# Interface variants of a nanobody against a DUF2849 domain protein

The starting design was a 115-residue nanobody (VHH) modelled against a DUF2849 domain-containing protein from Hyphomicrobiales. Every effect on binding described here was computed from predicted structures of the complex, and none was measured.

Target sequence: MKRDAKAAIPQVLTANDLHSGLVVFRTPAGEWSTHINAAEVVDTPEAAAVLTEAGAEDERRNLVVGAYLVNVKREEDAIVPLVLREAIRAAGGPTAGTSVALAHAPSVS

Starting nanobody: QLQLVESGGGLVQAGGSMRLSCAASRNVPFPYEGWHRQAPGKQRELVAKILLDEISYADSVKGRFTISRDNTKNTVYLQMNSLKVEDTAVYYCAAIEDEERRLYWGQGTQVTVSS

Predicted starting complex, target first:
């Protein structure tokens, strides 16, 4: 990451799980959780670059798809995305009746 | 339901060019669109993606492949130039739609590069 170093907006890394298709967030332990409050939060360009590269590696290992950083803020003990669309995604989104949309998913989908 | 349909694959000689297309069955926003490929006996690998309007490529295809989108046709393309035998694989398109963040895959199209 080579932009905006003077504006240290906190960020988390999100993606979709390759098998389930669910929205997930990378944790400090290097795992992926559906709960944004478990996410690793980074607030420097250097830490963001490390997290981005870790996500790219997990993509190469076929764990997740579409790994990218999301700007967040803390509200009390919660991590809240700054953009409404991302806040909705973090909350799990609607699951309106399209199980076939997870064509690569295991039997649970 | 959303469907992704790949087309454009086939047989091409090394050094040649080929363009793949991925047509989506619905006109909805896609924060992610990408091309992945899988050679026999190998793991699937990311080739190229558009993520939140930002394009990136695997190192193995940089300078040879170009991903692009035609919003009027709801179609994503992968232009493949200077093809190598190592590019032989089944190519899959993937998309994540914006409203429900569901991940969709196409059924794949075979690309075979002969020497």
């Amino acid at each position: 990451m080579k932009r905006d170093a003077k504006a240290a907006i906190p960020q988390v890394l999100t993606a979709n799980d390759l098998h389930s298709g669910l929205v997930v967030f990378r944790t400090p332990a290097g795992e992926w959780s559906t709960h944004i409050n478990a996410a690793e939060v980074v607030d420097t360009p250097e830490a963001a670059a490390v997290l981005t590269e870790a996500g790219a590696e997990d993509e190469r290992r076929n764990l997740v798809v579409g790994a990218y950083l999301v700007n967040v803020k803390r509200e009390e003990d919660a991590i809240v995305p700054l953009v409404l669309r991302e806040a909705i995604r973090a909350a799990g989104g609607p699951t309106a009746g399209t199980s076939v949309a997870l064509a690569h998913a295991p039997s649970v989908s | 339901q959303l469907q992704l349909v790949e087309s454009g694959g086939g047989l091409v000689q090394a050094g040649g060019s080929m363009r793949l297309s991925c047509a989506a069955s619905r006109n909805v926003p896609f924060p992610y669109e990408g091309w992945h490929r899988q050679a026999p006996g190998k793991q699937r690998e990311l080739v190229a993606k558009i993520l939140l309007d930002e394009i990136s490529y695997a190192d193995s295809v940089k300078g040879r492949f170009t991903i692009s989108r035609d919003n009027t046709k709801n179609t994503v393309y992968l232009q493949m130039n200077s093809l190598k035998v190592e590019d032989t694989a089944v190519y899959y398109c993937a998309a994540i739609e914006d409203e429900e963040r569901r991940l969709y895959w196409g059924q794949g199209t075979q690309v075979t590069v002969s020497s």

Numbering is sequential along each chain and follows no antibody scheme. Residues belong to the nanobody unless marked as the target's.

Y32 of CDR1 lay against target V65 and G66. In CDR2, K49 paired with target E59, while L51 and L52 met target Y68. CDR3 reached target N16, L18, V23, V65, R85 and R89 through I96, D98, R101 and L103. In the framework, R44 made a backbone hydrogen bond to target N62, and W105 rested on target L18. This design was the initial reference, the best design so far, on which each candidate was built and against which it was judged.

## 1. L51I

L51, which lay against target G66 and Y68, was replaced with isoleucine. The candidate scored below the reference and was set aside. It could not be placed reliably on the target, possibly because branching next to the backbone fitted this surface less well in the starting design.

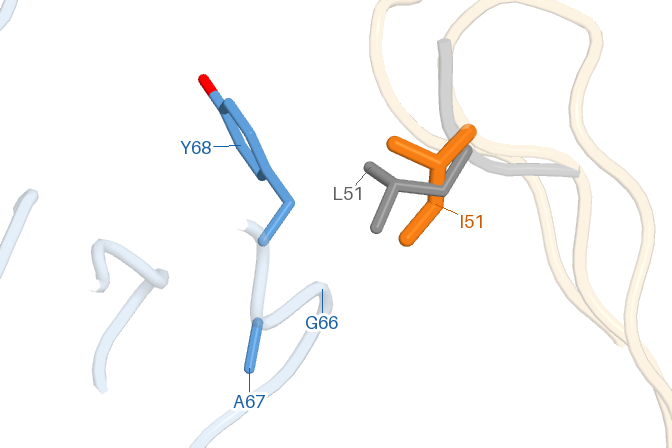
L51I laid onto the reference pose, with the old side chain gray, the new one orange and target G66, A67 and Y68 blue. Dashes in these pictures mark polar contacts in a single prediction; only those that persist from model to model count as bonds in the text.

## 2. L52V and R101L

L52V shortened a side chain touching target Y68, and R101L removed an arginine that hydrogen-bonded to target N16 and lay against target V23 and R89. The pair underperformed badly in silico. No dependable pose emerged, and lost packing could not be distinguished from lost polar contact as the cause.

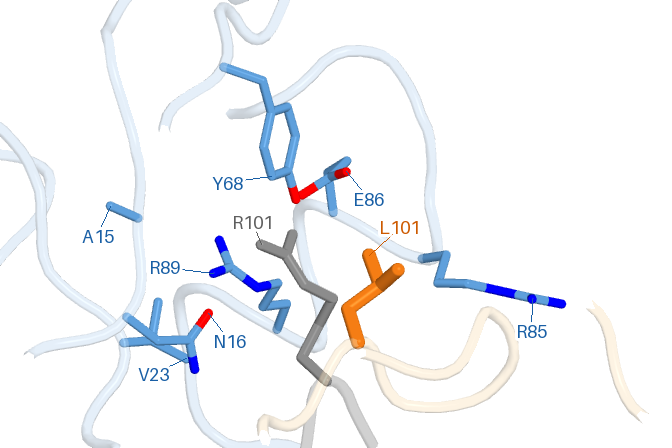
R101L near target N16, V23, R85 and R89.

## 3. I96L

In CDR3, I96 rested on target N16 and was exchanged for leucine. The modelled interface deteriorated. The nanobody adopted a different pose, in which L96 only grazed target N16 and G66. Because the two side chains are isomers, shape probably mattered more than hydrophobicity.

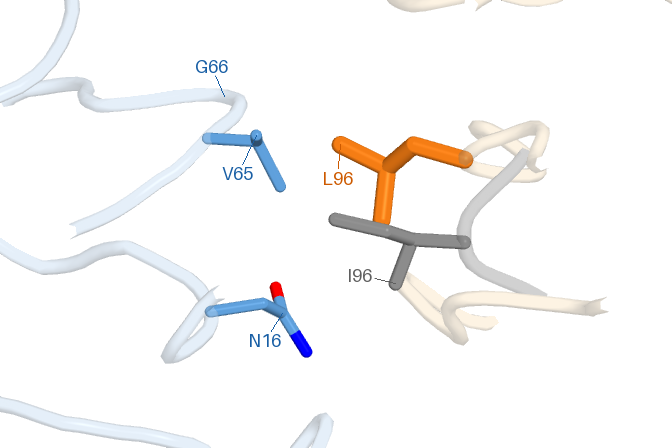
I96L beside target N16, V65 and G66.

## 4. Y32N

Y32, the CDR1 ring covering target V65 and G66, became asparagine. This candidate scored far below the reference, and its placement was uncertain. Glycine leaves backbone exposed for a flat ring to lie on, and a small polar amide probably could not provide the same cover.

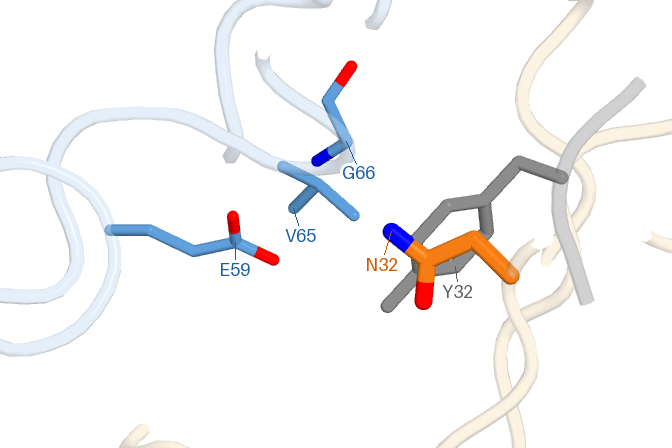
Y32N with target E59, V65 and G66.

## 5. I96L and R101I

Both replacements altered CDR3 residues that contacted target N16, with R101 also reaching target V23 and R89. The modelled interface deteriorated sharply, leaving no reliable pose. The loss exceeded that of I96L alone, suggesting an added cost from R101I, whose side chain cannot form hydrogen bonds.

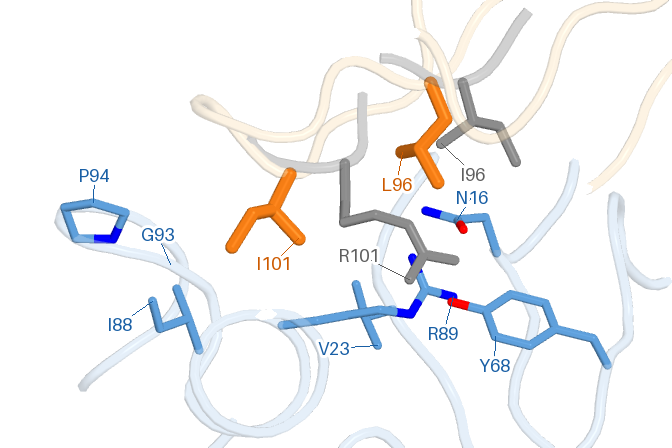
R101I and I96L near target N16, V23, I88 and R89.

## 6. R101I and L103G

R101I, again at the contact with target N16, V23 and R89, was combined with L103G, which removed the leucine lying on target L18 and V65. The result fell far below the reference. No trustworthy pose was obtained. Glycine may have left a gap and loosened CDR3, although its share of the loss was not isolated.

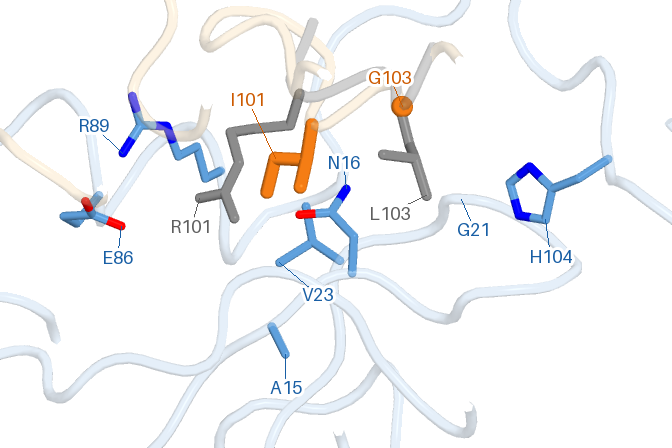
R101I and L103G laid onto the reference pose, near target N16, G21, V23 and R89.

## 7. D98E

D98 in CDR3, which formed salt bridges with target R85 and R89, was lengthened to glutamate. The candidate scored about level with the reference, which was retained. In a shifted pose, E98 bridged only to target R85, while I96 gained contact with target V65 and L103 with target N16. These gains may have offset the lost bridge.

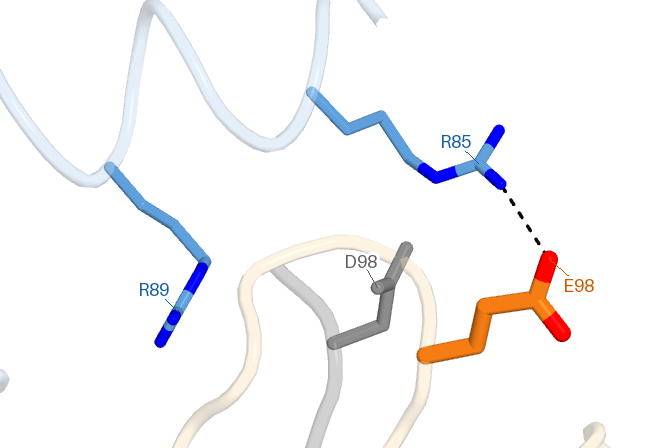
D98E with target R85 and R89.

## 8. K49V

Valine replaced K49, the CDR2 lysine in a salt bridge with target E59. In silico, the candidate underperformed by a wide margin. Its pose was unresolved, but a short, uncharged side chain cannot pair with a carboxylate, so loss of the bridge was the likely cause.

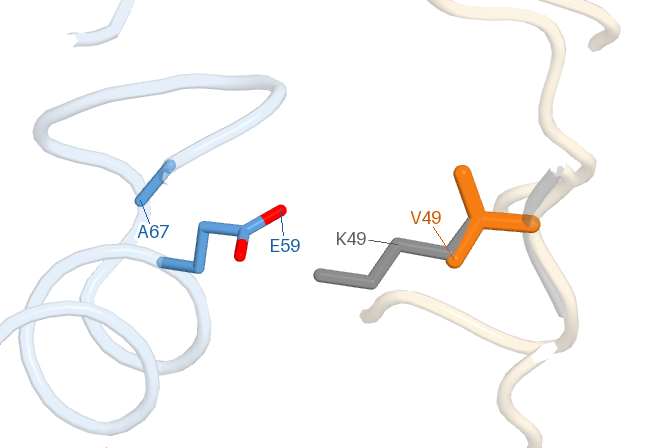
K49V laid onto the reference pose, opposite target E59.

## 9. E99Y and Y104R

Neither E99 nor Y104, both in CDR3, had a persistent contact with the target. With tyrosine and arginine in their respective places, the candidate outperformed the reference in silico and succeeded it.

The new side chains made no persistent contact either, but the pose shifted. R101 left target V23, lay against target I88 and hydrogen-bonded to its backbone, and its charge was no longer close to that of target R89. R102 gained contact with target G21. The benefit was probably indirect, perhaps through eased repulsion, and could not be assigned to either replacement.

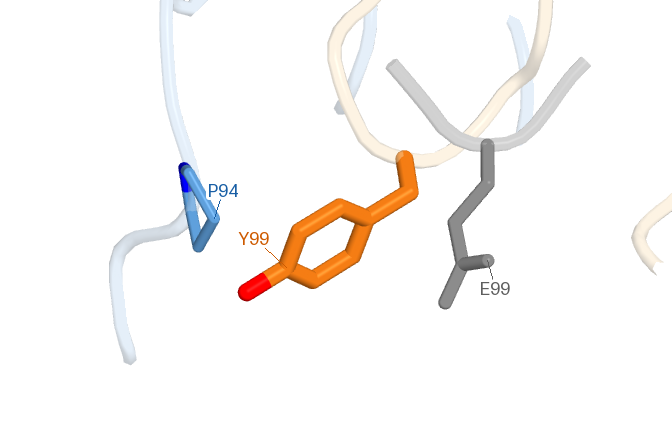
E99Y with target P94.

## 10. L51F and L103Q

L51F enlarged the residue on target G66 and Y68. L103Q introduced an amide where leucine now touched target N16, G21 and V65 and shared a main-chain hydrogen bond with that glycine. The candidate scored far below the new reference and had no credible pose. Crowding at position 51, weaker nonpolar packing at 103, or both could have been responsible.

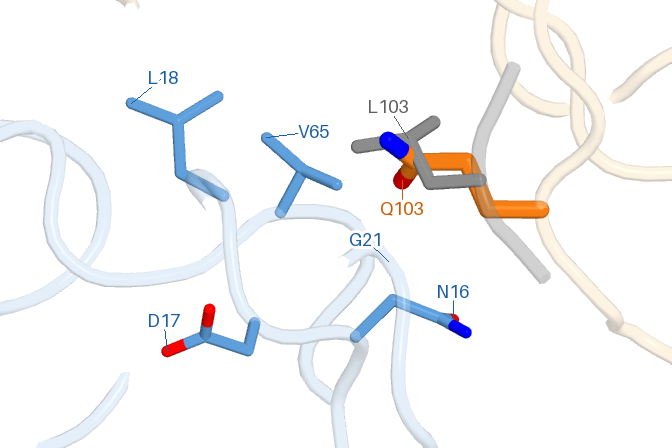
L103Q among target N16, L18, G21 and V65.

## 11. K49Y and D98E

These replacements changed the salt-bridge partners of target E59 and R85, respectively. A severe deterioration of the modelled interface followed, with no reliable placement. D98E had been roughly neutral in the starting design, so K49Y was the likelier cause: tyrosine, like valine, lacks a positive charge.

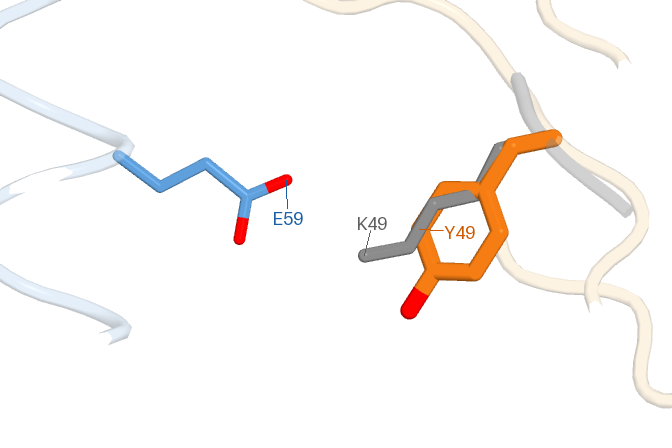
K49Y laid onto the reference pose, opposite target E59.

## 12. L52I and R101L

L52, on target Y68, became isoleucine, and R101, now lying along target I88, R89 and G93, became leucine. The pair underperformed in silico. I52 still touched target Y68, and R102 gained target L22. L101 kept the backbone hydrogen bond to target N16 and the contact with target R89 but lost target I88 and G93. Either that shorter reach or the altered branching at 52 may have been costly.

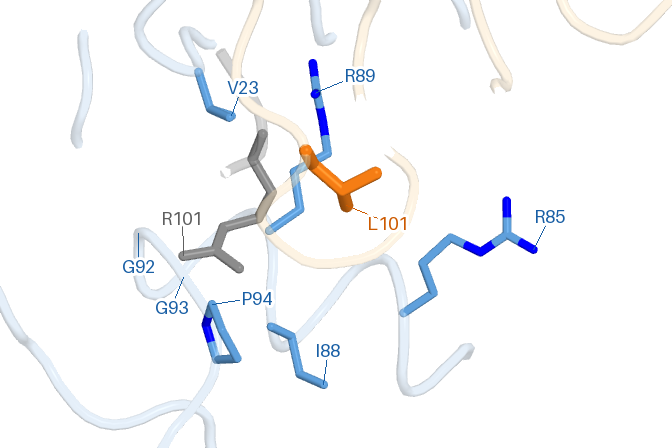
R101L near target R85, I88, R89 and G93.

## 13. I96V

I96, resting on target N16, was shortened by one carbon to valine. The modelled interface improved greatly, and the candidate became the reference. V96 still touched target N16, while R101 lost its hydrogen bond to the backbone of target I88, so the contacts did not explain the gain. Taken with I96L, the result suggested a tight site suited to a small, β-branched side chain.

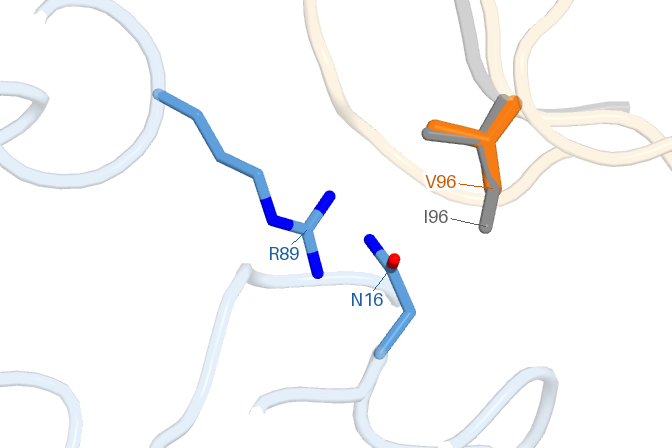
I96V with target N16 and R89.

## 14. L52Y

Tyrosine was placed at position 52, where leucine lay against target Y68. The candidate scored below the reference. Y52 kept the same partner, leaving no evident cause in the contacts, though a larger, more polar ring may have fitted less well.

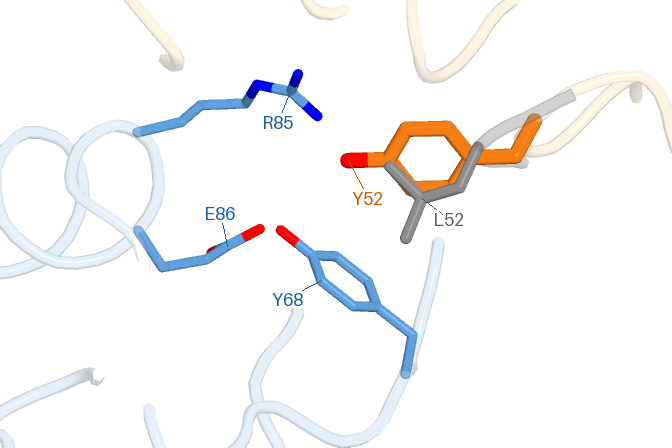
L52Y beside target Y68, R85 and E86.

## 15. Y32N

The ring over target V65 and G66 was replaced with asparagine, this time in the reference carrying V96, Y99 and R104. The candidate underperformed heavily in silico. N32 scarcely reached either residue, framework H36 lost its contact with target V65, and V96 parted from target N16. The tyrosine therefore appeared to support neighbouring contacts as well as its own.

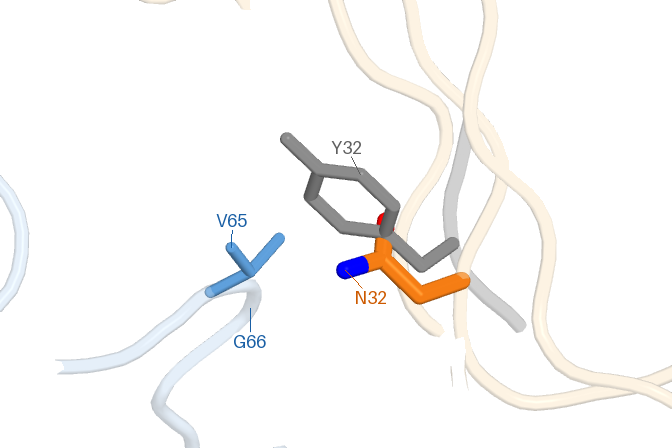
Y32N with target V65 and G66.

## 16. L51I and R101Y

L51I, at the contact with target G66 and Y68, was paired with R101Y, at the contact with target I88 and R89. The modelled interface was rated about the same, and the reference stood.

I51 kept its partners, and W105 gained target V65. Y101 retained the backbone hydrogen bond to target N16 and lay against target R85 and R89, as aromatic rings often do with arginines. Either Y101 offset a cost of I51, or this background tolerated isoleucine better than the starting design had.

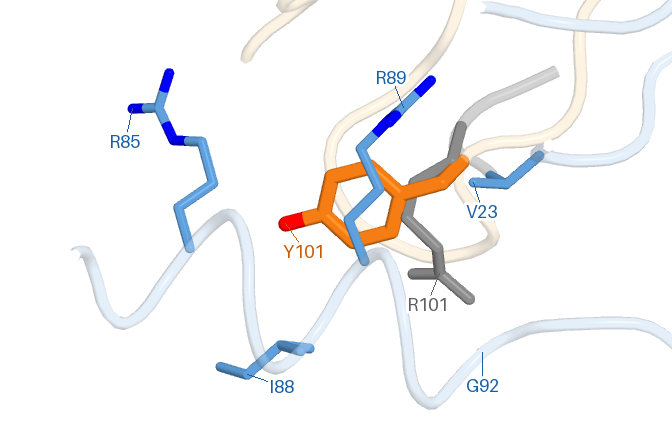
R101Y near target R85, I88 and R89.

## 17. L51T and R102F

Threonine replaced L51 on target G66 and Y68, and phenylalanine replaced R102 of CDR3 on target G21. Together they scored far below the reference. The pose shifted, T51 held no lasting contact, and F102 lay on target T95. H36, L52 and R101 lost target V65, Y68 and I88, respectively. A small polar residue at 51 plausibly released CDR2, although F102 could also have displaced the nanobody.

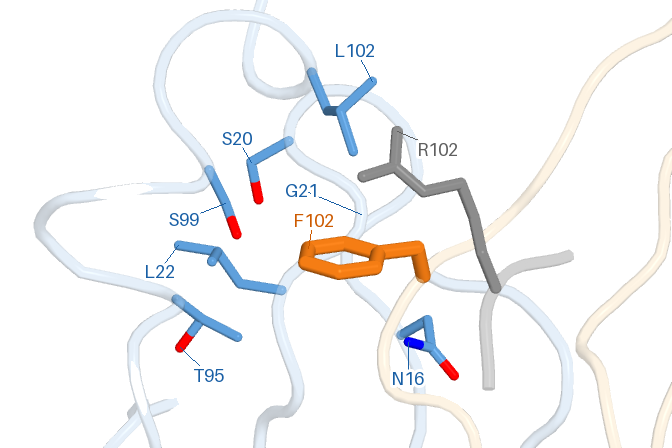
R102F near target G21, L22 and T95.

## 18. Y99D and R101E

Acidic residues replaced Y99, which had no lasting target contact, and R101, which lay on target I88 and R89 with a backbone hydrogen bond to target N16. The candidate scored above the reference and was carried forward.

E101 kept that hydrogen bond and the contact with target R89, and formed a salt bridge with target R85. D99 made no lasting contact. Charge complementarity with the target's arginines was the likely benefit, although neither replacement was tested alone.

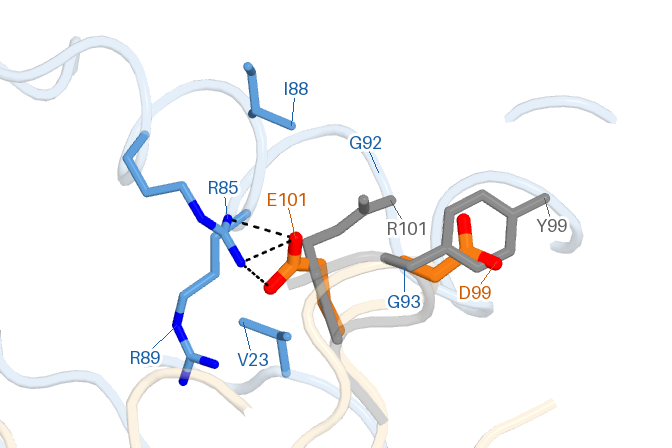
R101E and Y99D with target R85, I88 and R89.

## Final design and preferences of the target

The best design overall was candidate 18, which differed from the start by I96V, E99D, R101E and Y104R. It scored far above the starting design, and its interface was predicted with confidence.

Final nanobody: QLQLVESGGGLVQAGGSMRLSCAASRNVPFPYEGWHRQAPGKQRELVAKILLDEISYADSVKGRFTISRDNTKNTVYLQMNSLKVEDTAVYYCAAVEDDEERLRWGQGTQVTVSS

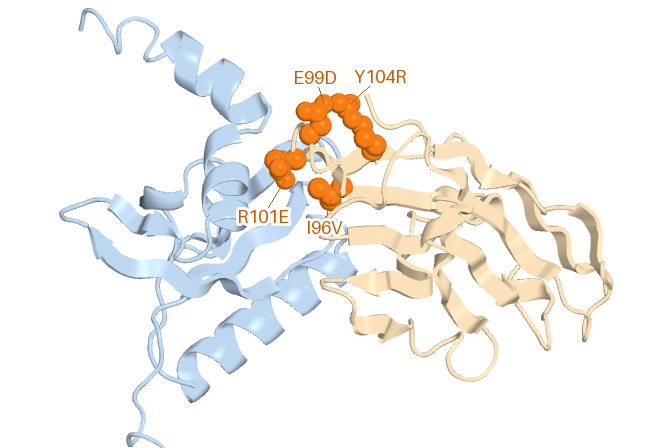
The final complex, with the target pale blue, the nanobody pale orange and side chains that differ from the start as orange spheres.

The predictions favored an aromatic ring at 32 over target V65 and G66, lysine at 49 opposite target E59, and leucines at 51 and 52 against target Y68. In CDR3, they favored a compact valine at 96 on target N16. Glutamate at 101 facing target R85 and R89, and leucine at 103 against target N16, G21 and V65, were also preferred, though on evidence from paired replacements only. F30, P31, H36, R44, R102 and W105 completed the modelled interface, but none was varied on its own.

The predictions disfavored asparagine at 32, loss of the positive charge at 49, tyrosine at 52 and leucine at 96. Less certainly, they also argued against phenylalanine or threonine at 51, aliphatic residues at 101, and glycine or glutamine at 103.